# Shaping a minibinder for a YjeF C-terminal domain protein

The target is a YjeF C-terminal domain-containing protein from Paraphotobacterium marinum, possibly one domain of it: MDTIVIGPGLGRNSWGTNVWNEVKKSKIKKVIDADALYFLSKENMTKEDCILTPHLMEASRLLNIPKIDIQHSPIESLKKLTKKYNAKVVLKGAGSLLADSKENIYCTGLSEPAMASAGFGDVLSGITGGLISQGMDADDALKLAVYLHVFISKKIVKESNKRVLLASDLLVELQRNIF

The starting design is a minibinder of 75 residues: MEELIDLGIKVKDVSFASLRRVQDLAEDYIKRQKEGGRYRFRVKFAKYEVEVRARVTKLSDDDFFIDELFIFFPN

Modelled complex:
Amino acid sequence: MDTIVIGPGLGRNSWGTNVWNEVKKSKIKKVIDADALYFLSKENMTKEDCILTPHLMEASRLLNIPKIDIQHSPIESLKKLTKKYNAKVVLKGAGSLLADSKENIYCTGLSEPAMASAGFGDVLSGITGGLISQGMDADDALKLAVYLHVFISKKIVKESNKRVLLASDLLVELQRNIF
Amino acid sequence: MEELIDLGIKVKDVSFASLRRVQDLAEDYIKRQKEGGRYRFRVKFAKYEVEVRARVTKLSDDDFFIDELFIFFPN
């Protein structure tokens, strides 16, 4: 099963726009994150058989509602996102909220304060894409990816006493624990 | 058979703030059991009866690491 991860490192210039326009035409399953979510917010389309991984500001843009309303009603916001795009959604906040293809909604773990570093969110979309490309069902891959993202982050913080995690730290721990 | 546990959560709505609170209370409850392993229990949380699933590694008699924590919303 083929999967495209788009958004991290994409940019919003002409190159990023051209890549988005080509990728959006593909029927290959997609994990849509970061700047690809910015491009998606400007479209009038659903993304069936796709996974969206917005954080609060990205979700605000996708729904055209204030970030504060999402913070106060994240379950309803998650349902609105899945309905608007006909997609699986991870809403990233003080804990990640997921909606799977069976309309199950669950929250996984705590965000660690150290997870605020730049690029850290890109690892989630990469893990998700990697698991699906290895043949895992998309609902299972998303659930496992979110779990690993939080679990590995908590393990690194506990073992290293780091206050800030880098994306490279997480990738090293993933290689030790999964790959 | 998932036992219903009263964590004392007194919120009307689910927000990111109340999600953080229910997770903290669930962790405190789990650590008070003083046992490693897997946990499954139900909690009243706003208008939902959620299921908490966790995995815990016992590091010492007073040190527990929660490896996994999921809160499942019904329907």

The binder's fourth strand pairs, backbone to backbone, with a target strand at I105 and C107. Its first helix rests on a largely nonpolar patch that includes target L56, P74, L91 and L97. Its third strand and the following loop meet a target helix bearing Y147, F151, K154 and K158.

All structures and outcomes here are computed rather than measured, so real binding may differ. Each step is compared with the baseline, the best design so far.

## The first helix and the loop before the pairing strand

What do Q23E and E68P do together? Binder Q23, in the helix, touches target L110, while E68, in the loop, lies against target Y147. Computed binding goes up sharply, and both substitutions enter the baseline. E23 hydrogen-bonds to the target backbone at G109, L110 and S111, and to the S111 side chain. P68 contacts target Y147, V150, F151 and K154. A carboxylate suits backbone NH groups and proline suits aromatic surfaces, so either could explain the gain.

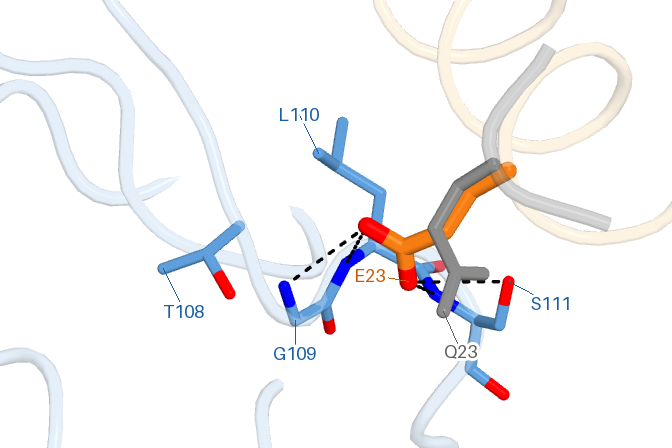
Q23E beside target T108, G109, L110 and S111, with the old side chain gray, the new one orange and the target blue. Throughout, dashed lines are the polar contacts of just the one model drawn; the text counts only contacts that most of the models share.

How does the design respond to R20L with L69P? In the helix, R20 rests on target L110; in the loop, the L69 backbone hydrogen-bonds to target T108. The variant is predicted to bind worse. L20 touches target L110 and S111, and P69 keeps the backbone bond, but binder D24 loses its hydrogen bond to S111. That loss or strain from a second consecutive proline may be responsible.

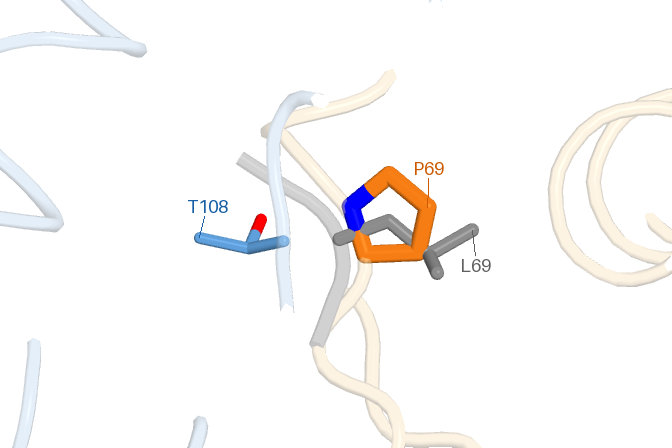
L69P beside target T108.

What if L69T is paired with R40L? R40, on the binder's first strand, hydrogen-bonds to the backbone of target N177, and L69 has its backbone bond to T108. Computed binding goes down. Both bonds disappear, although T69 still touches T108. The binder shifts, and its F16 trades target L56, L91 and L110 for A94 and G95. Poorer seating of this ring may explain the drop, which cannot be assigned to either substitution alone.

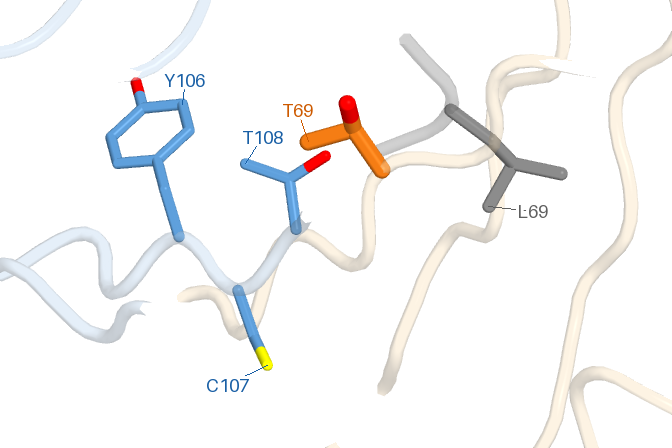
L69T beside target Y106, C107 and T108.

## Charged positions and neighboring loops

What happens with D67Q? This binder loop aspartate hydrogen-bonds to target Y147. Computed binding holds about level, and the baseline keeps D67. Glutamine bonds to the same tyrosine, suggesting that the contact needs no negative charge.

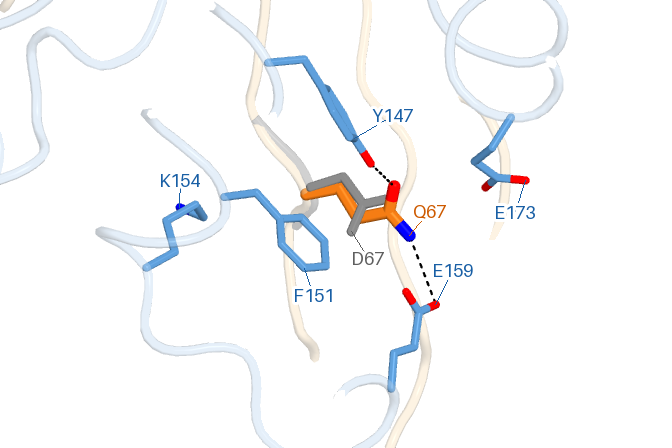
D67Q near target Y147, F151 and K154.

Does R55K make a difference? R55, on the binder's second strand, forms a salt bridge with target E173 and touches N177. Predicted binding is essentially unchanged, so R55 stays. Lysine preserves both contacts, and either positive side chain appears to serve.

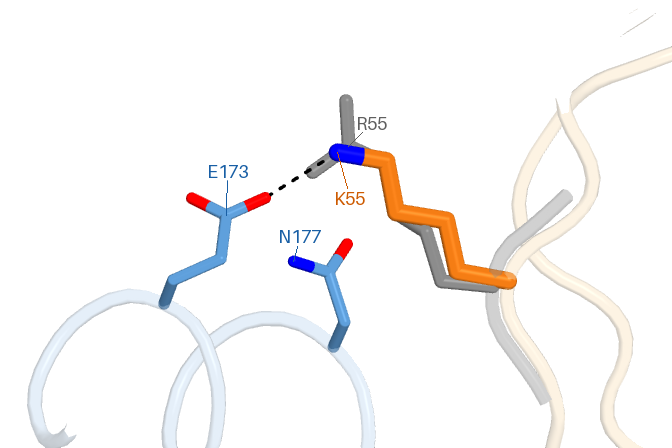
R55K beside target E173 and N177.

What follows from E27T in the binder's helix? E27 forms a salt bridge with target K154 but also sits near the negative target E112. Computed binding stays about the same, and the substitution is not kept. T27 has no lasting target contact, and binder E23 loses its contacts with target G109 and its bond to the S111 side chain. Removing an attraction and a repulsion together may roughly balance out.

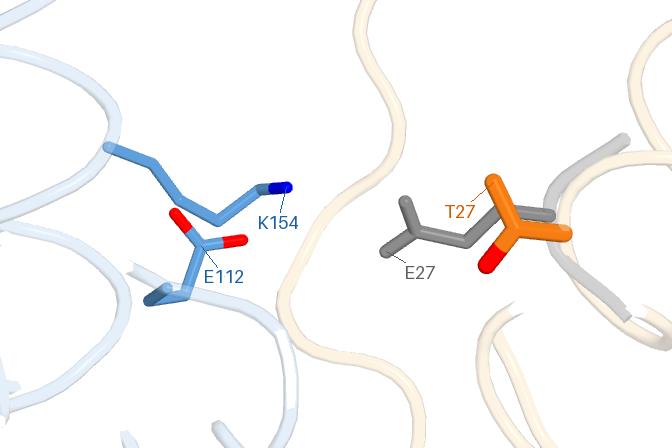
E27T with target E112 and K154.

How do R53N and P68T fare together? R53, on the second strand, touches target I178 and bonds to its backbone, while P68 lies along the target helix. This design is predicted to bind worse. N53 bonds to the backbone of target N177 instead, and T68 retains Y147 but loses V150, F151 and K154. Binder E23 loses the same contacts as in the previous step, where the prediction held steady. Reduced packing at 68 or 53 is therefore the likelier cause.

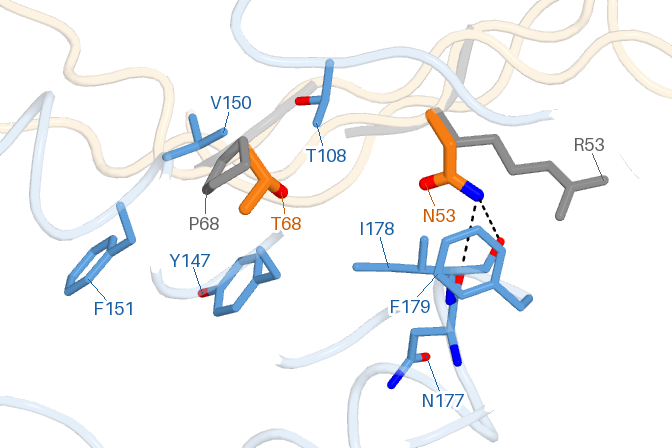
P68T and R53N among target Y147, V150, F151, N177 and I178.

What does V14H do in the loop before the helix? Binder V14 only grazes target H72, S73, P74 and I75. Computed binding goes down. Histidine settles against S73 and I75, but elsewhere binder R40 and R55 lose contacts with target N177. The larger ring may disturb the overall fit, though the local contacts do not explain the result.

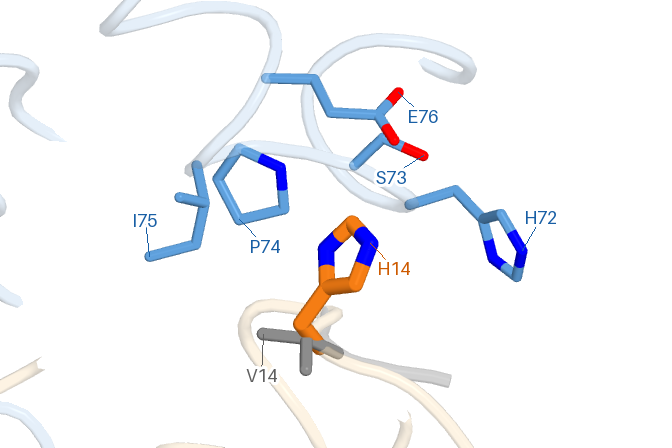
V14H beside target H72, S73, P74 and I75.

## The aromatic side chains

What is the effect of F72I on the pairing strand? Binder F72 contacts target Y106, I178 and F179. The design is predicted to bind better, and I72 joins the baseline. Isoleucine keeps only Y106, yet binder V14 now reaches target I75, and binder F16 and L19 reach target L97. A smaller, beta-branched side chain suits a strand and may let the rest of the binder settle closer.

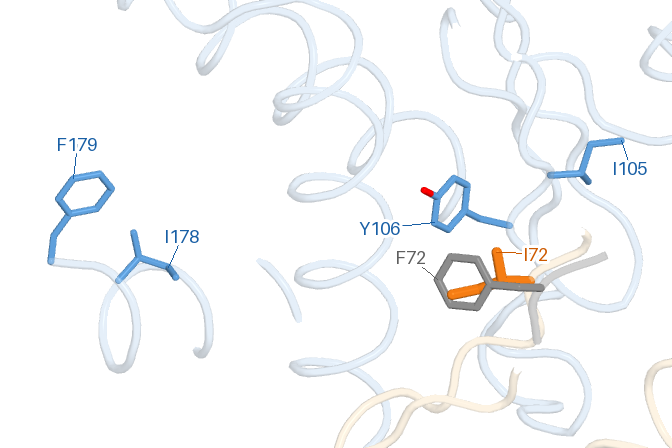
F72I with target I105, Y106, I178 and F179.

What about trimming two other rings with F64V and F70L? Binder F64 scarcely reaches target K158, whereas F70 sits against target Y106, T108 and Y147. Computed binding goes down. V64 remains marginal, and L70 keeps T108 but exchanges both tyrosines for target I178 and F179. Lost aromatic packing at 70 is the more plausible cause, although this step does not isolate it.

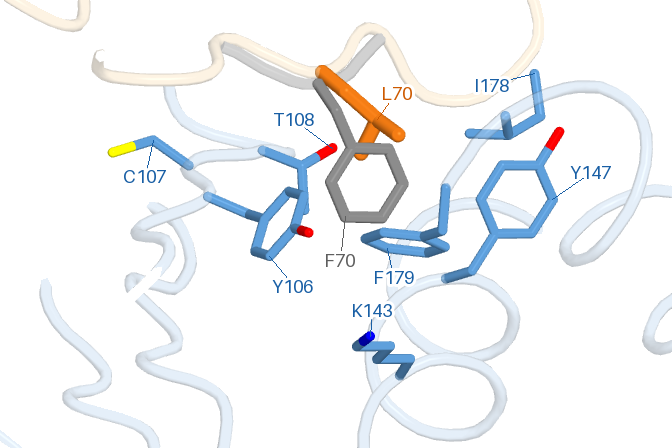
F70L among target Y106, T108, Y147, I178 and F179.

How does F16N affect the helix's contact? Binder F16 lies among target L56, Q71, P74, L91, G93, L97 and L110, and shares a backbone hydrogen bond with Q71. The variant is predicted to bind far worse. N16 touches only target A94, and its binder neighbors S15, L19 and R20 also lose contacts. A small polar amide probably cannot fill this hydrophobic pocket.

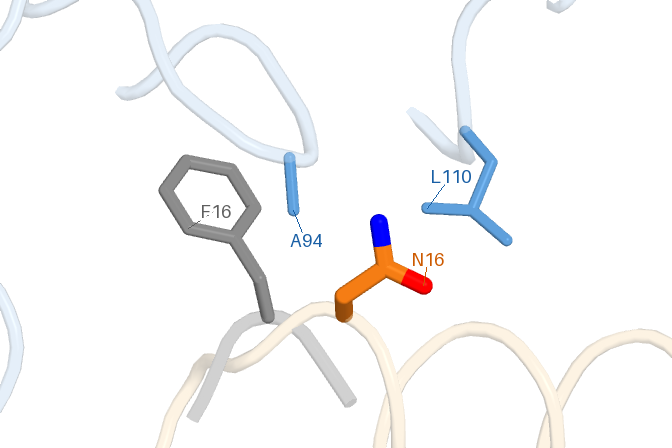
F16N near target A94 and L110, with the old binder overlaid on the new pose.

## The strands and their margins

Does L59N matter? L59, on the binder's second strand, only brushes target K158. Computed binding is about level, and the baseline retains leucine. N59 makes no persistent target contact, so this position seems to contribute little to the interface.

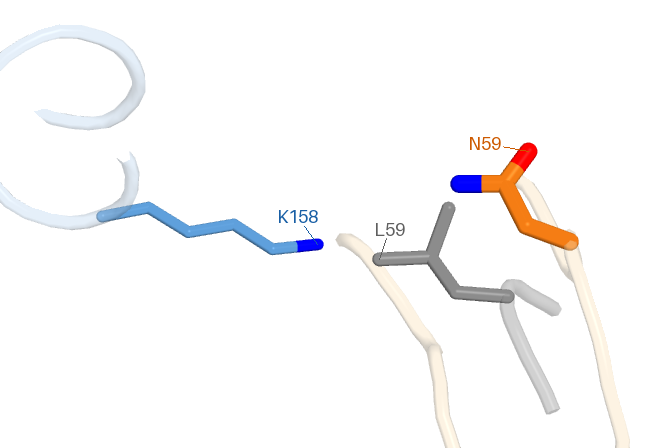
L59N near target K158.

What does N75W do at the binder's C-terminus? N75 hydrogen-bonds to the backbone of target K102, touches E103, and bonds through its own backbone to N104. Computed binding goes down. Tryptophan keeps E103 and N104 and adds target K79 and I105, but gives up the K102 bond. At this polar edge, a hydrogen bond may be worth more than added bulk.

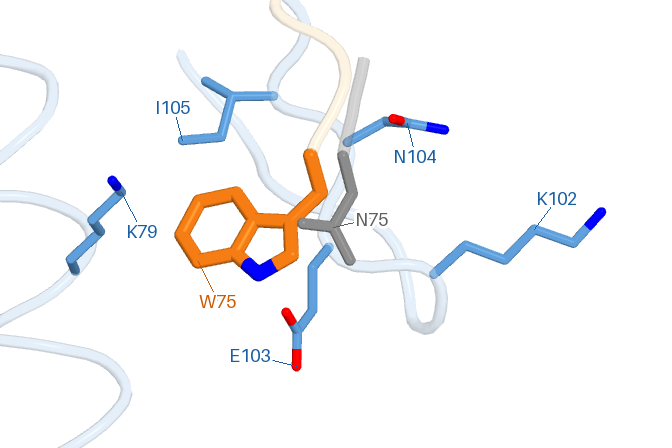
N75W with target K79, K102, E103, N104 and I105.

What happens when F73A shortens a side chain on the pairing strand? Binder F73 contacts target I75, I105 and C107, and its backbone pairs with I105. Computed binding goes down steeply. A73 holds no stable contact, even through its backbone. The ring likely both covers a nonpolar patch and holds this end of the strand in place.

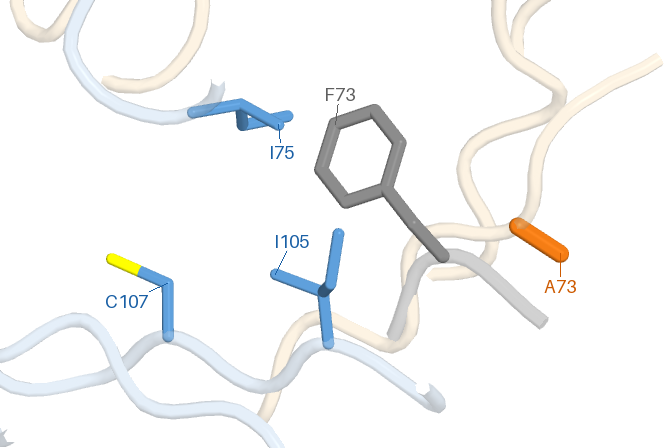
F73A beside target I75, I105 and C107.

How does F70L behave alongside D67L? Binder D67 hydrogen-bonds to target Y147 and touches both it and F151, while F70 spans target Y106, T108 and Y147. The pair is predicted to bind much worse. L67 keeps the packing without the hydrogen bond, L70 again leaves the tyrosines, and binder I66 loses its backbone bond to target K154. The drop exceeds that of F64V with F70L. Since glutamine is tolerated at 67, this hints that hydrogen bonding there matters.

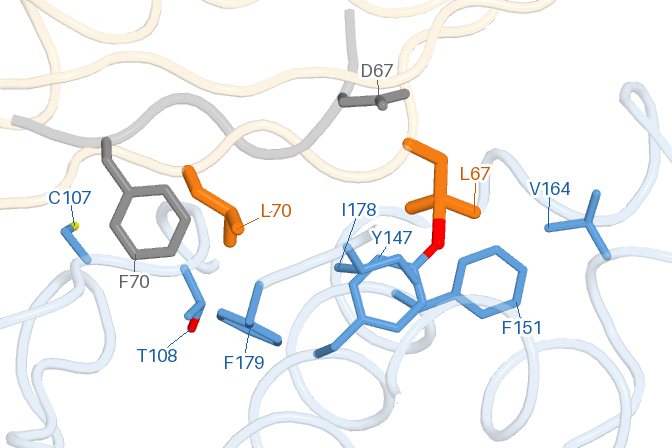
F70L and D67L among target T108, Y147, F151, I178 and F179.

What comes of I71W? Binder I71 engages target C107 through a hydrogen bond between their backbones. The design is predicted to bind worse. W71 keeps that bond, but the binder's helix contacts rearrange: E23 loses its bonds to the backbone of target L110 and S111, while R20 and E27 form new ones to that loop. The bulky ring may nudge the helix into a less favorable position.

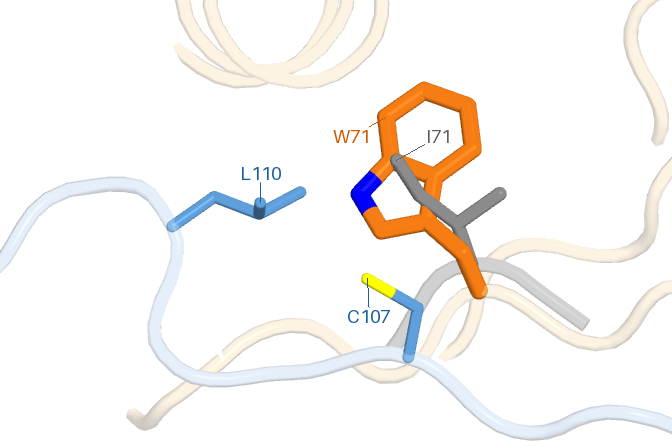
I71W beside target C107 and L110.

## What this target wants from a binder

The best design carries Q23E, E68P and F72I and is predicted to bind far better than the start: MEELIDLGIKVKDVSFASLRRVEDLAEDYIKRQKEGGRYRFRVKFAKYEVEVRARVTKLSDDDFFIDPLFIIFPN

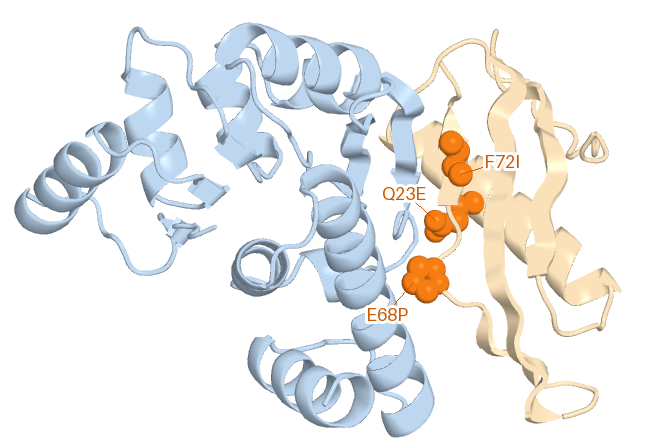
The final complex, with the target pale blue, the binder pale orange and the side chains from Q23E, E68P and F72I as orange spheres.

The predictions favor large hydrophobic anchors at binder positions 16 and 73, with phenylalanine filling the pocket around target L91 and covering target I75 and I105. Along the paired strand, they favor isoleucine at 71 and 72 and probably an aromatic ring at 70.

They also favor E23 facing the target's G109–S111 loop together with P68 against the target helix, although the separate contributions are unknown. At 67, a hydrogen-bond partner for target Y147 appears useful, as does asparagine at 75 for the target K102 backbone. Binder positions 27, 55 and 59 tolerate the substitutions tried.

The predictions argue against shrinking the anchors, adding bulky rings at 14, 71 or 75 and, less certainly, replacing L69 with proline or threonine. A side chain that touches more of the target can still lower computed binding, so judge each substitution across the whole interface.